# Single and combined swaps in a nanobody against 4-carboxymuconolactone decarboxylase

## The target and its site

The target was 4-carboxymuconolactone decarboxylase, an enzyme of bacterial aromatic-compound breakdown; the sequence used may be one domain of it. The binder was a nanobody of 116 residues. Both chains are numbered sequentially from their first residue, not by an antibody scheme.

Target sequence: MTDALYDRGLEIRRAVVGSAYVDKSLAEADDFTRPLQELITRYCWGDVWARPGLERRDRSLINLAMISALNRPHELKLHVRGALTNGVTRDEIREVLLQVAIYAGVPAALDSFRVAREVFAELDRNAAPATAG

Starting binder sequence: QVQLQESGGGLVQPGGSLRLSCAASGDTRSIDDWGWYRQSPGKQRELVATISRDGSIYHVYSVKGRFTISRENAKNAWYLQMNSLKPEDTGVYYCHAEYKLFGESWGQGTQVTVSS

Modelled complex:
């Protein structure tokens, strides 16, 4: 039996937040966590992220702001990498986090800048200089 | 992009061993995760094992203690040592690479058949 919403969601989820993270998360799911993983894959990714009304990069910008404001650093780290994958630039991430500082508060923004810098440092340690991408 | 080529599959009796190899060519500097997946008849492709650039290793529960993933950076290669093979391990095994910005590459697959 096919589950088109789930299959579409898995494809998008793997593309945006990475196959290694997603596939491990699903492989580790047990009876307690599996319903949440199915909800996320099916409806977050298969429904909302799949809608044509906003491009993936725009959805990433929105998510960075919301996750930063909610002060969820683990999810923010994931979505900073996802945003870069979707074509968001480091300068654009800075602008989003500055907006968060004004509308949600400086402490959340300070923590979010720290998380973003961590991601950038990880990328730079294993790749060409940051100005190359 | 990188090109991935698997080798080492075959037919083996239960309890036997195989060693799968994946060779990568092209711009391998962008790879951040190295993995093996398998697809059993009638099922979707599933994760078997991964190594991250920081050296973290993960094996799914069904193969833990029997399979070992390893990587040889100098040769742009990674391996899956499969011991104590069971009939349920039968399937097509794919090597997998994930890039720093979440693109991925797949090998063409190598058949592993475990039957008495």
């Amino acid at each position: 039996m096919t589950d088109a919403l789930y299959d579409r969601g898995l494809e998008i989820r793997r593309a945006v937040v990475g196959s290694a993270y997603v596939d491990k998360s699903l492989a580790e799911a047990d009876d307690f966590t599996r319903p949440l993983q199915e909800l996320i894959t099916r409806y977050c990714w298969g429904d909302v992220w799949a809608r044509p009304g906003l491009e993936r990069r725009d959805r990433s910008l929105i998510n960075l702001a919301m996750i930063s404001a909610l002060n969820r650093p683990h999810e923010l780290k994931l979505h900073v990498r996802g945003a870069l994958t979707n074509g968001v630039t480091r300068d654009e991430i800075r602008e989003v986090l500055l907006q968060v500082a004004i509308y949600a508060g400086v402490p959340a923004a300070l923590d979010s800048f720290r998380v973003a810098r961590e991601v950038f440092a990880e990328l730079d340690r294993n790749a060409a200089p940051a100005t190359a991408g | 992009q990188v090109q991935l080529q698997e080798s080492g599959g075959g037919l083996v009796q239960p309890g036997g061993s195989l060693r799968l190899s994946c060779a990568a060519s092209g711009d391998t500097r962008s790879i951040d995760d190295w993995g093996w997946y398998r697809q059993s008849p009638g099922k979707q492709r599933e994760l078997v094992a991964t190594i991250s650039r920081d050296g973290s290793i993960y094996h799914v529960y069904s193969v833990k203690g029997r399979f070992t993933i390893s990587r040889e950076n100098a040769k742009n290669a990674w391996y899956l040592q499969m011991n104590s093979l069971k009939p349920e391990d039968t399937g097509v095994y794919y090597c997998h690479a994930e890039y720093k910005l979440f693109g991925e590459s797949w090998g063409q697959g190598t058949q592993v058949t475990v039957s008495s």

Every structure and every effect on binding described here was computed by a structure prediction model; none was measured at the bench.

The site was mostly helical and chemically mixed. Target residues V16, V17, G18 and A20 offered a small, largely nonpolar surface, with S19 among them. R14 and R81 supplied positive charge, D23, K24 and E28 formed a charged edge around A27, and L84 and L123 added greasy contacts near T85 and N126.

In the starting model, binder residue F102, in CDR3, lay across V16, V17, G18, R81, G82 and T85. Its neighbor L101 touched L84 and L123, while E98 bonded to S19 and A20. E104 formed a salt bridge with R14, and D32, in CDR1, formed another with R81. Y37 and L47, in the framework, met D23.

## Y58->F

Y58, in CDR2 of the binder, rested against K24, A27 and E28 of the target. The swap to phenylalanine removed only the ring's hydroxyl.

Next to the current lead, here the starting design, the Y58->F variant was predicted to bind the target equally well, and the lead was kept. F58 touched the same three residues. The aromatic ring probably supplied most of what this position gave, with the hydroxyl adding little.

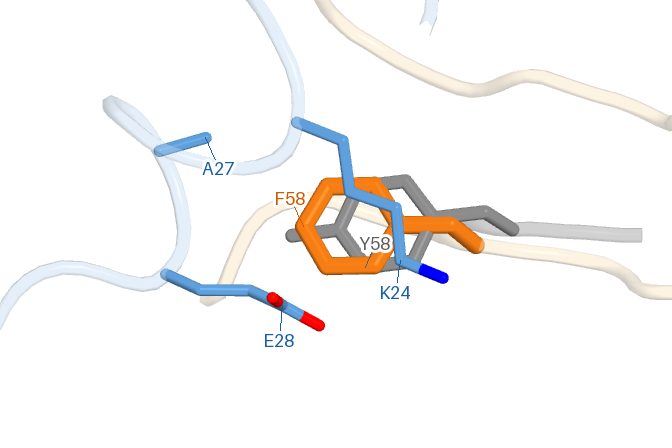
Close-up of Y58->F beside target residues K24, A27 and E28, with the old side chain in gray, the new one in orange and the target's residues in blue. Each close-up shows one of several predicted models, with close polar atoms joined by dashes; the text goes by what most predictions agree on, which may be fewer bonds.

## D32->S

D32, in CDR1, formed a salt bridge with the target's R81. Serine is smaller and carries no charge.

Introducing D32->S was predicted to raise binding to the target, and the variant became the current lead. S32 had no steady contact of its own, but the backbone of F102 gained a hydrogen bond to T85. That bond may have helped offset the lost charge pair, though the contacts do not fully explain a gain.

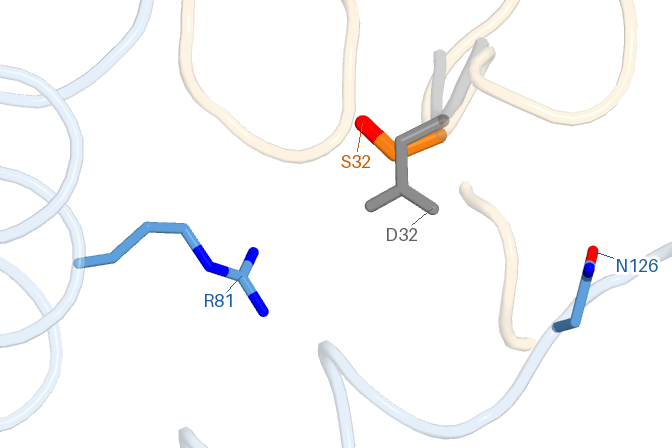
Close-up of D32->S, with target residues R81 and N126.

## S30->G

S30, also in CDR1, had no steady contact with the target. Glycine removed its small polar side chain.

With S30->G made, recognition of the target was predicted to deteriorate greatly, so the lead stayed as it was. G30 made no steady contact either. Elsewhere, R53 of the binder came to rest on N126, while F102 lost its contact with G82 and its backbone hydrogen bond to T85. Glycine's extra flexibility may have disturbed the loop, but nothing at position 30 itself accounts for so large a loss.

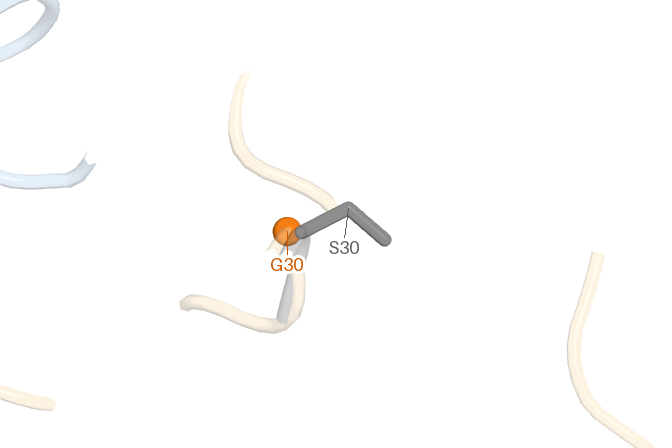
Close-up of S30->G, where no target residue is close enough to be drawn.

## L101->R/F102->Q

These neighbors in CDR3 both faced the target. L101 lay against L123, and F102 covered V16, V17, G18, R81, G82 and T85, with a backbone hydrogen bond to T85. The swaps put a charged side chain and a polar one in their places.

The effect of L101->R/F102->Q on binding was predicted to be strongly negative, and the lead was retained. The model could not place the variant reliably, so no new contacts can be described. Two polar side chains probably suited this largely nonpolar surface poorly, but the pair does not show which swap cost more.

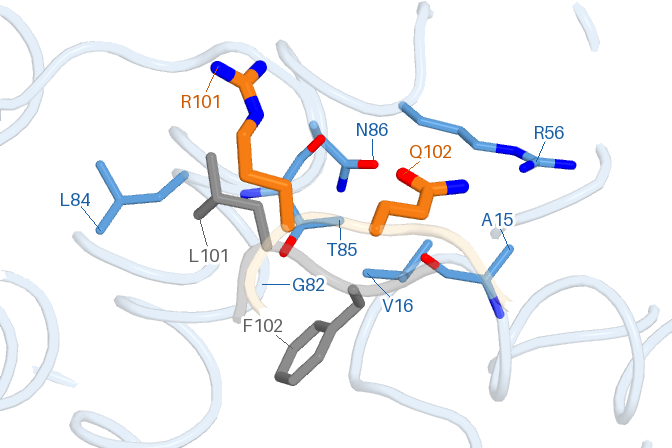
Close-up of F102->Q and L101->R, with target residues including V16, G82, L84 and T85.

## R53->G/Y58->R/K100->P/E104->D

R53, in CDR2, sat near R81 and R125 of the target, which carry the same charge. Y58 touched K24 and E28. In CDR3, the side chain of K100 hydrogen-bonded to the backbone of R125, and E104 held its salt bridge with R14 and a hydrogen bond to S19.

Binding of this binder to the target, given all four swaps, was predicted to drop steeply, and the lead did not change. No dependable pose was produced. The shorter D104 may have reached R14 less well, but the loss cannot be divided among the four.

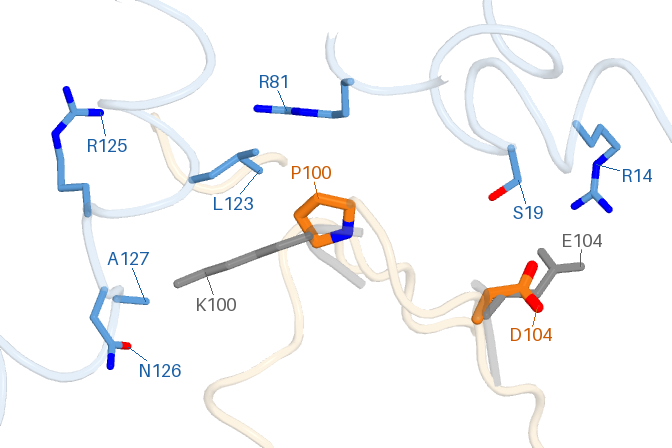
Close-up of K100->P and E104->D, laid onto the earlier design's pose, with target residues including R14, S19, L123 and R125.

## R53->Q/E98->K

R53 still sat near the like-charged R81 and R125. E98, in CDR3, lay against G18 and S19, and its side chain hydrogen-bonded to S19 and to the backbone of S19 and A20. Glutamine removed the charge at 53; lysine reversed it at 98.

Next to the current lead, the R53->Q/E98->K variant was predicted to bind the target far worse, and it was set aside. Its placement was too uncertain to read contacts from. Lysine probably could not stand in for glutamate's hydrogen bonds, although the share owed to position 53 remains unknown.

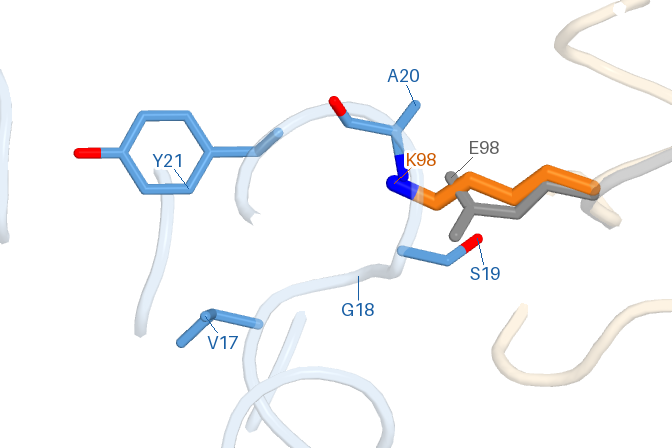
Close-up of E98->K, laid onto the earlier design's pose, with target residues including G18, S19 and A20.

## Y58->F on the S32 background

The first swap was repeated in the lead that now carried S32. There, Y58 touched K24 and E28.

Introducing Y58->F was predicted to leave binding to the target intact, and the lead was kept. F58 met K24 and E28 and also A27. As before, the ring appeared to matter more than its hydroxyl.

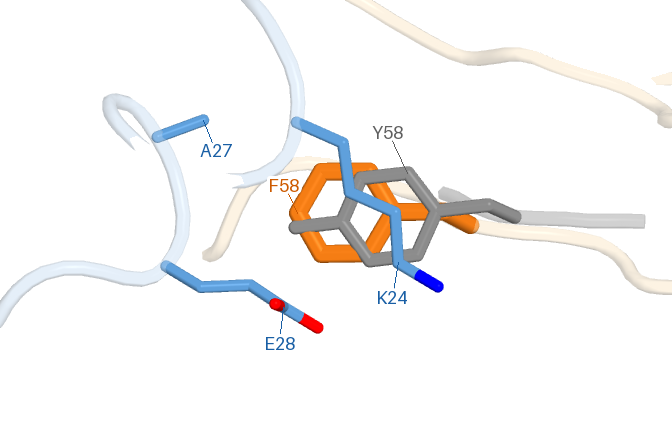
Close-up of Y58->F in the S32 background, with target residues K24, A27 and E28.

## D33->G/Y58->R

D33, in CDR1, rested against A20 of the target, and Y58 against K24 and E28. Glycine took away the first side chain; arginine replaced the second with a long, positively charged one.

With D33->G/Y58->R made, recognition of the target was predicted to deteriorate severely, and the lead stood. The model settled on no trustworthy pose. A positive charge beside K24 may have been unwelcome, but the loss of the side chain at 33 could equally have contributed.

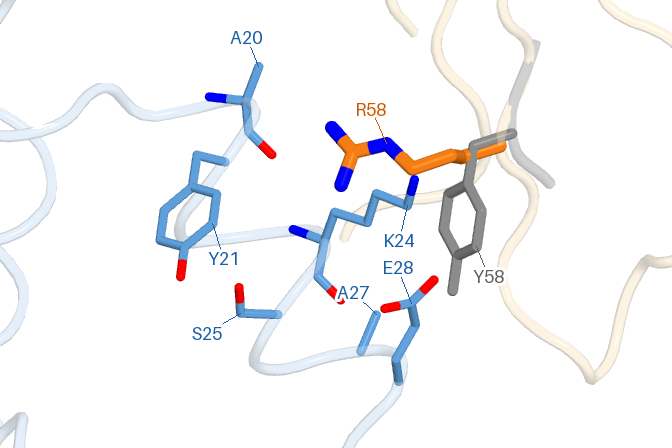
Close-up of Y58->R, laid onto the earlier design's pose, with target residues including A20, K24, A27 and E28.

## Y58->T/F102->Y

Y58 kept its contacts with K24 and E28. F102 still spanned V16, V17, G18, R81, G82 and T85, with its backbone bonded to T85. Threonine removed the ring at 58, while tyrosine kept the ring at 102 and added a hydroxyl.

The effect of Y58->T/F102->Y on binding was predicted to be strongly negative, and the lead was unchanged. No contacts could be assigned with confidence. Losing one ring and adding a polar group to the other may both have hurt; this variant cannot separate them.

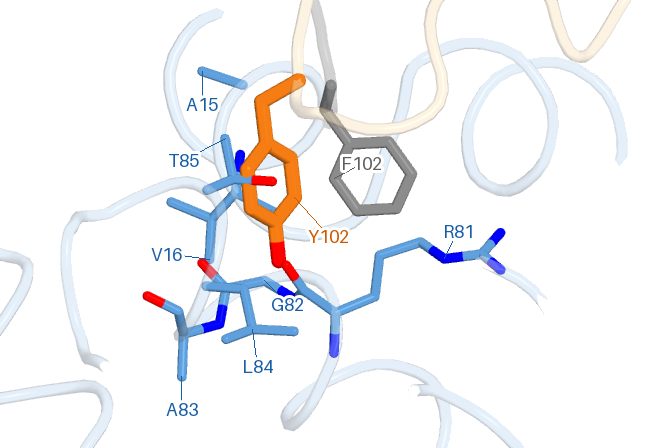
Close-up of F102->Y, laid onto the earlier design's pose, with target residues including V16, R81, G82 and T85.

## Y58->N/F102->Y

The same two positions, with the same contacts, were changed again. Tyrosine returned at 102, this time with asparagine at 58, which is small and polar.

Binding of this binder to the target, given Y58->N/F102->Y, was predicted to drop sharply, and the lead was carried on. Again the pose was unreliable. Asparagine offers no aromatic surface to K24 and E28, which may be part of the reason, but F102->Y was present here too.

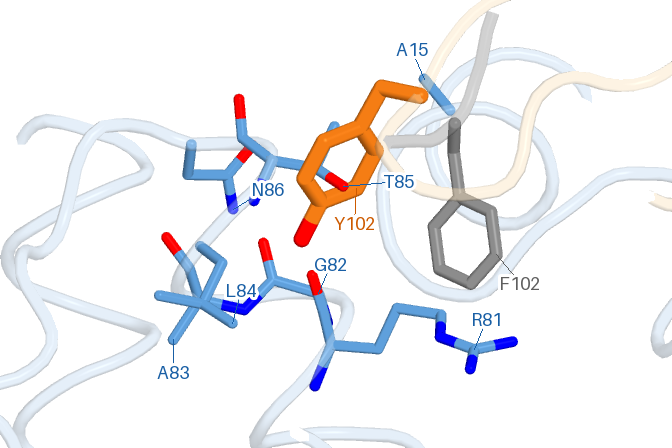
Close-up of F102->Y in the variant with N58, laid onto the earlier design's pose, with target residues including R81, G82, L84 and T85.

## Y58->N/H96->L

Asparagine at 58 was now combined with a swap at H96, a CDR3 residue that made only slight contact with R14 and S19 of the target. Leucine is nonpolar and cannot hydrogen-bond through its side chain.

Next to the current lead, the Y58->N/H96->L variant was predicted to bind the target much worse, and the lead held. Its modelled position was too doubtful to yield contacts. Loss of the ring at 58 is a plausible contributor, since H96 had little contact to lose, but neither swap was tested alone.

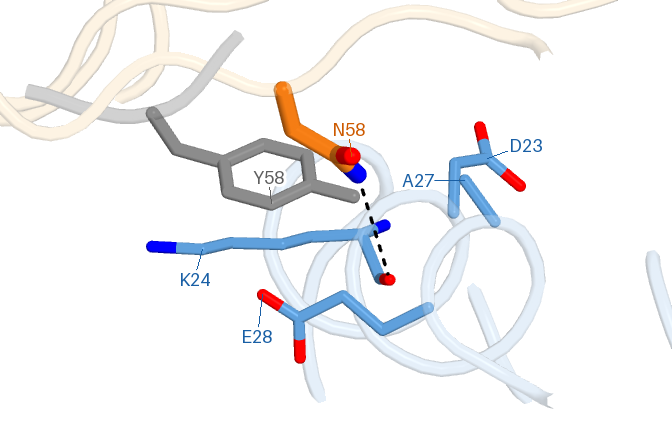
Close-up of Y58->N, with target residues D23, K24, A27 and E28.

## Y58->H/F102->S

Histidine at 58 kept a ring, though a smaller and more polar one than tyrosine's. Serine at 102 replaced the large aromatic side chain that covered V16, V17, G18, R81, G82 and T85.

Introducing Y58->H/F102->S was predicted to lower binding to the target greatly, and the lead remained. No firm pose emerged. Serine is too small to cover the surface that phenylalanine covered, which may explain much of the loss, with the effect of H58 left unresolved.

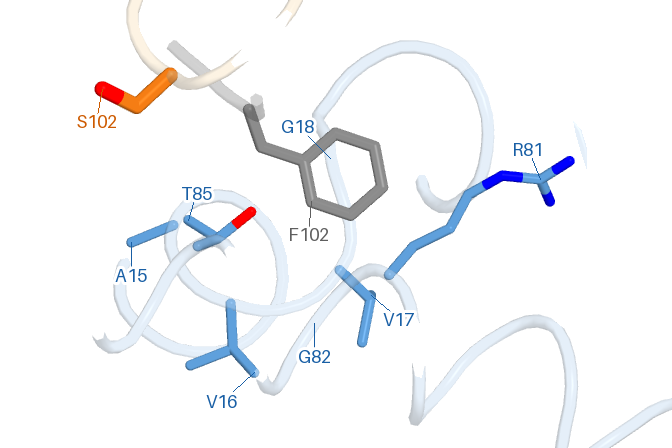
Close-up of F102->S, with target residues including V16, V17, R81, G82 and T85.

## L101->F

L101 lay against the target's L123. Phenylalanine is also nonpolar, but it is bulkier and aromatic.

With L101->F made, recognition of the target was predicted to deteriorate badly, and the lead was kept. The pose could not be trusted. As the swap was made alone, the predicted loss belongs to it. Greasiness was preserved, so the larger size or different shape of the ring is the likelier problem.

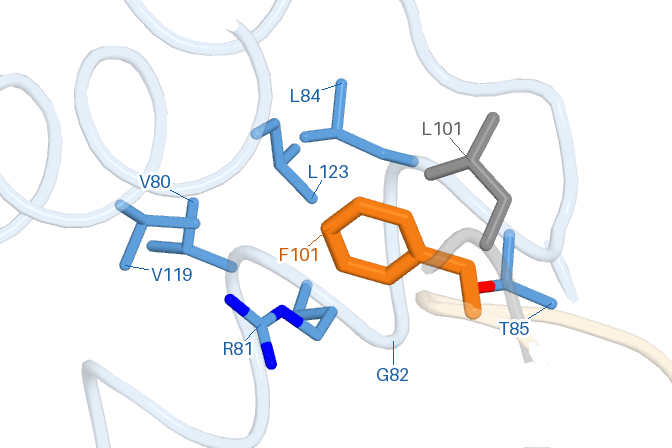
Close-up of L101->F, laid onto the earlier design's pose, with target residues including R81, L84, T85 and L123.

## D33->Y

D33 touched only A20 of the target. Tyrosine put a large aromatic side chain in place of a short acidic one.

The effect of D33->Y on binding was predicted to be strongly negative, and the lead did not move. The model gave no credible placement. With no other swap present, the likely reason is bulk: a large ring may not have fitted where a short side chain met a small alanine.

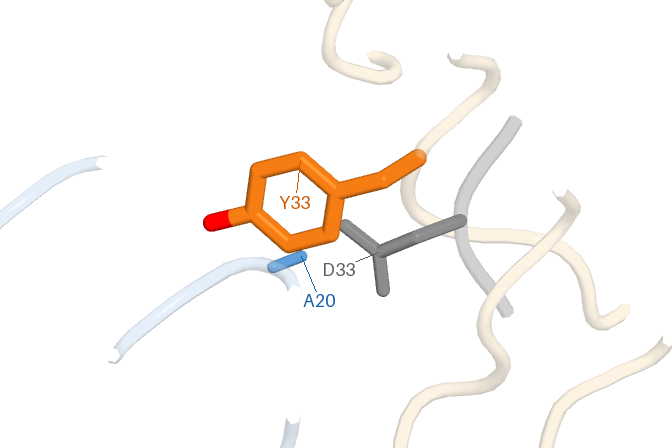
Close-up of D33->Y, with target residue A20.

## E98->F

E98 met G18 and S19, and its side chain hydrogen-bonded to S19 and to the backbone of S19 and A20. Phenylalanine offered a nonpolar ring instead.

Binding of this binder to the target, given E98->F, was predicted to drop heavily, and the lead was retained. No reliable contacts were available for F98. Its side chain cannot make the hydrogen bonds that glutamate made, which probably accounts for much of the loss.

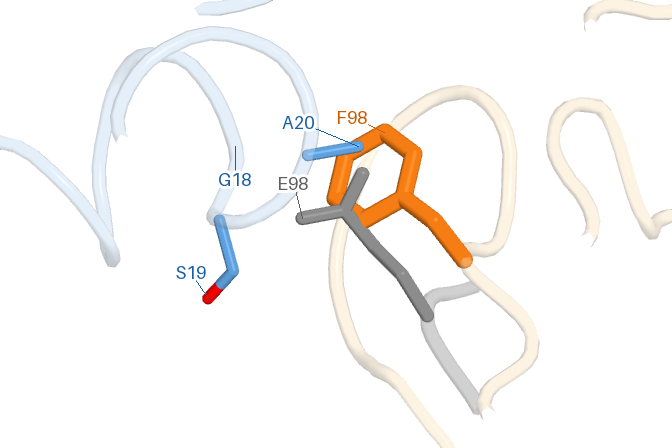
Close-up of E98->F, with target residues G18, S19 and A20.

## S52->D/K100->I

S52, in CDR2, had no steady contact with the target. The side chain of K100, in CDR3, hydrogen-bonded to the backbone of R125. The swaps added a negative charge at 52 and exchanged a charged side chain for a nonpolar one at 100.

Next to the current lead, the S52->D/K100->I variant was predicted to bind the target better, and it became the new lead. D52 still touched nothing steadily. I100 lay against L123 and N126, its backbone hydrogen-bonded to R81, and S32 gained a hydrogen bond to R81. Isoleucine probably suited L123 better than lysine did, though any contribution from D52 was not isolated.

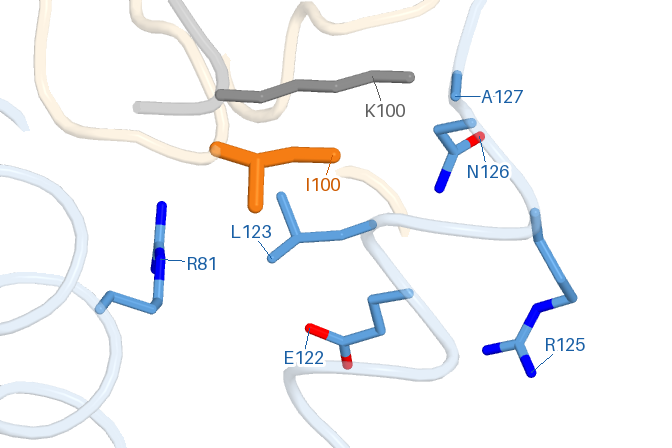
Close-up of K100->I, with target residues including R81, L123, R125 and N126.

## S30->G/D33->N/Y58->F/G103->K

In this lead, S30 grazed N126, D33 rested on A20, and Y58 touched K24, A27 and E28. G103, in CDR3, had no steady contact. Asparagine kept roughly the size of aspartate without its charge, and lysine added a positive charge at 103.

Introducing the four swaps together was predicted to raise binding to the target, and the variant was carried forward as the lead. The contacts at all four positions were unchanged. Elsewhere, L101 gained contact with R81 and a backbone hydrogen bond to T85, while H96 and E98 lost hydrogen bonds to S19, and E98 also its contact there. These mixed changes do not clearly explain the gain. They do show that G30, so costly earlier, could be tolerated in this company.

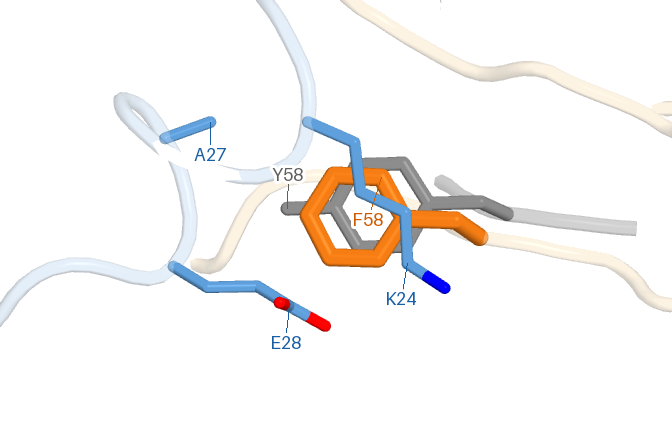
Close-up of Y58->F in the four-swap variant, with target residues K24, A27 and E28.

## R29->I/I100->T

R29, in CDR1, lay along N126, A127 and A128, and its side chain hydrogen-bonded to the backbone of A127. I100 touched E122, L123 and N126, with a backbone hydrogen bond to R81. Isoleucine removed the charge at 29; threonine made position 100 more polar.

With R29->I/I100->T made, recognition of the target was predicted to deteriorate greatly, and the lead stayed in place. I29 touched only P129. T100 kept its backbone bond to R81 and its contacts with E122 and L123, and hydrogen-bonded to N126. H96 and E98 regained hydrogen bonds to S19, but L101 lost R81. The loss of arginine's contacts and hydrogen bond is the likeliest reason, although the two swaps were not separated.

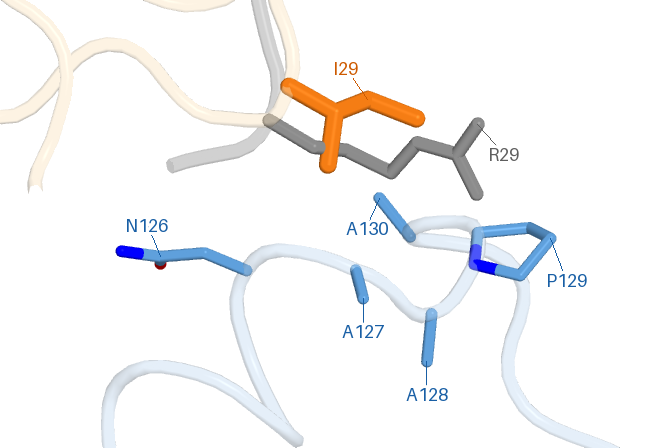
Close-up of R29->I, with target residues including N126, A127, A128 and P129.

## The best design

The best design overall was the variant that introduced G30, N33, F58 and K103 together, on top of S32, D52 and I100. Its binding was predicted to be far better than that of the starting design, and its interface was modelled with confidence.

Final binder sequence: QVQLQESGGGLVQPGGSLRLSCAASGDTRGISNWGWYRQSPGKQRELVATIDRDGSIFHVYSVKGRFTISRENAKNAWYLQMNSLKPEDTGVYYCHAEYILFKESWGQGTQVTVSS

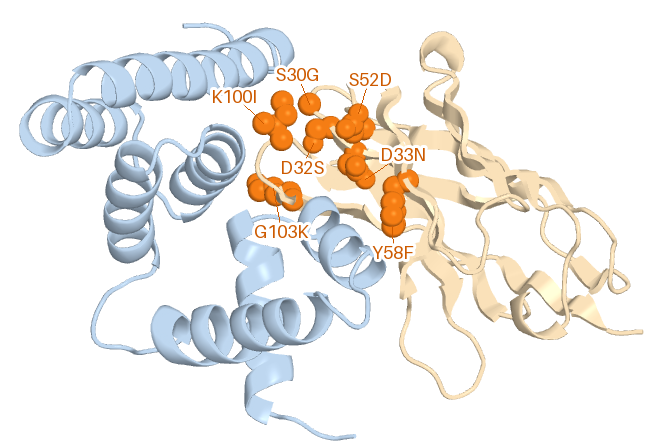
The whole final complex, with the target in pale blue, the binder in pale orange and the side chains that differ from the start as orange spheres.

## What this target wants from a binder

The predictions favored a CDR3 that combines nonpolar and acidic side chains. At 102, phenylalanine covered the surface from V16 to G18 and around R81 and G82; glutamine, serine and tyrosine all appeared in much weaker variants, though always beside another swap. At 101, leucine was favored, and phenylalanine alone was predicted to be very costly. At 100, isoleucine beside L123 appeared in a better variant, while proline and threonine appeared only in poorer combinations.

Glutamate was favored at 98, where it bonded to the backbone of S19 and A20; phenylalanine alone was predicted to be damaging there, and lysine fared badly in a pair. Glutamate at 104 paired with R14, and its one replacement, aspartate, came in a poor four-swap variant.

Around CDR3, position 58 called for an aromatic ring against K24, A27 and E28. Phenylalanine served as well as tyrosine, while arginine, threonine, asparagine and histidine occurred only in failing combinations. Position 33 favored a short side chain near A20: tyrosine was predicted to be harmful, and asparagine was accepted within a better group. Arginine at 29 appeared worth keeping for its contacts with N126, A127 and A128.

Two cautions follow. An apparent salt bridge need not be essential, since serine at 32 was predicted to improve on aspartate despite facing R81. And a swap's effect can depend on its surroundings, as glycine at 30 showed. The predictions therefore favor keeping the ring at 102, the leucine at 101 and the glutamate at 98, and avoiding bulk at 33.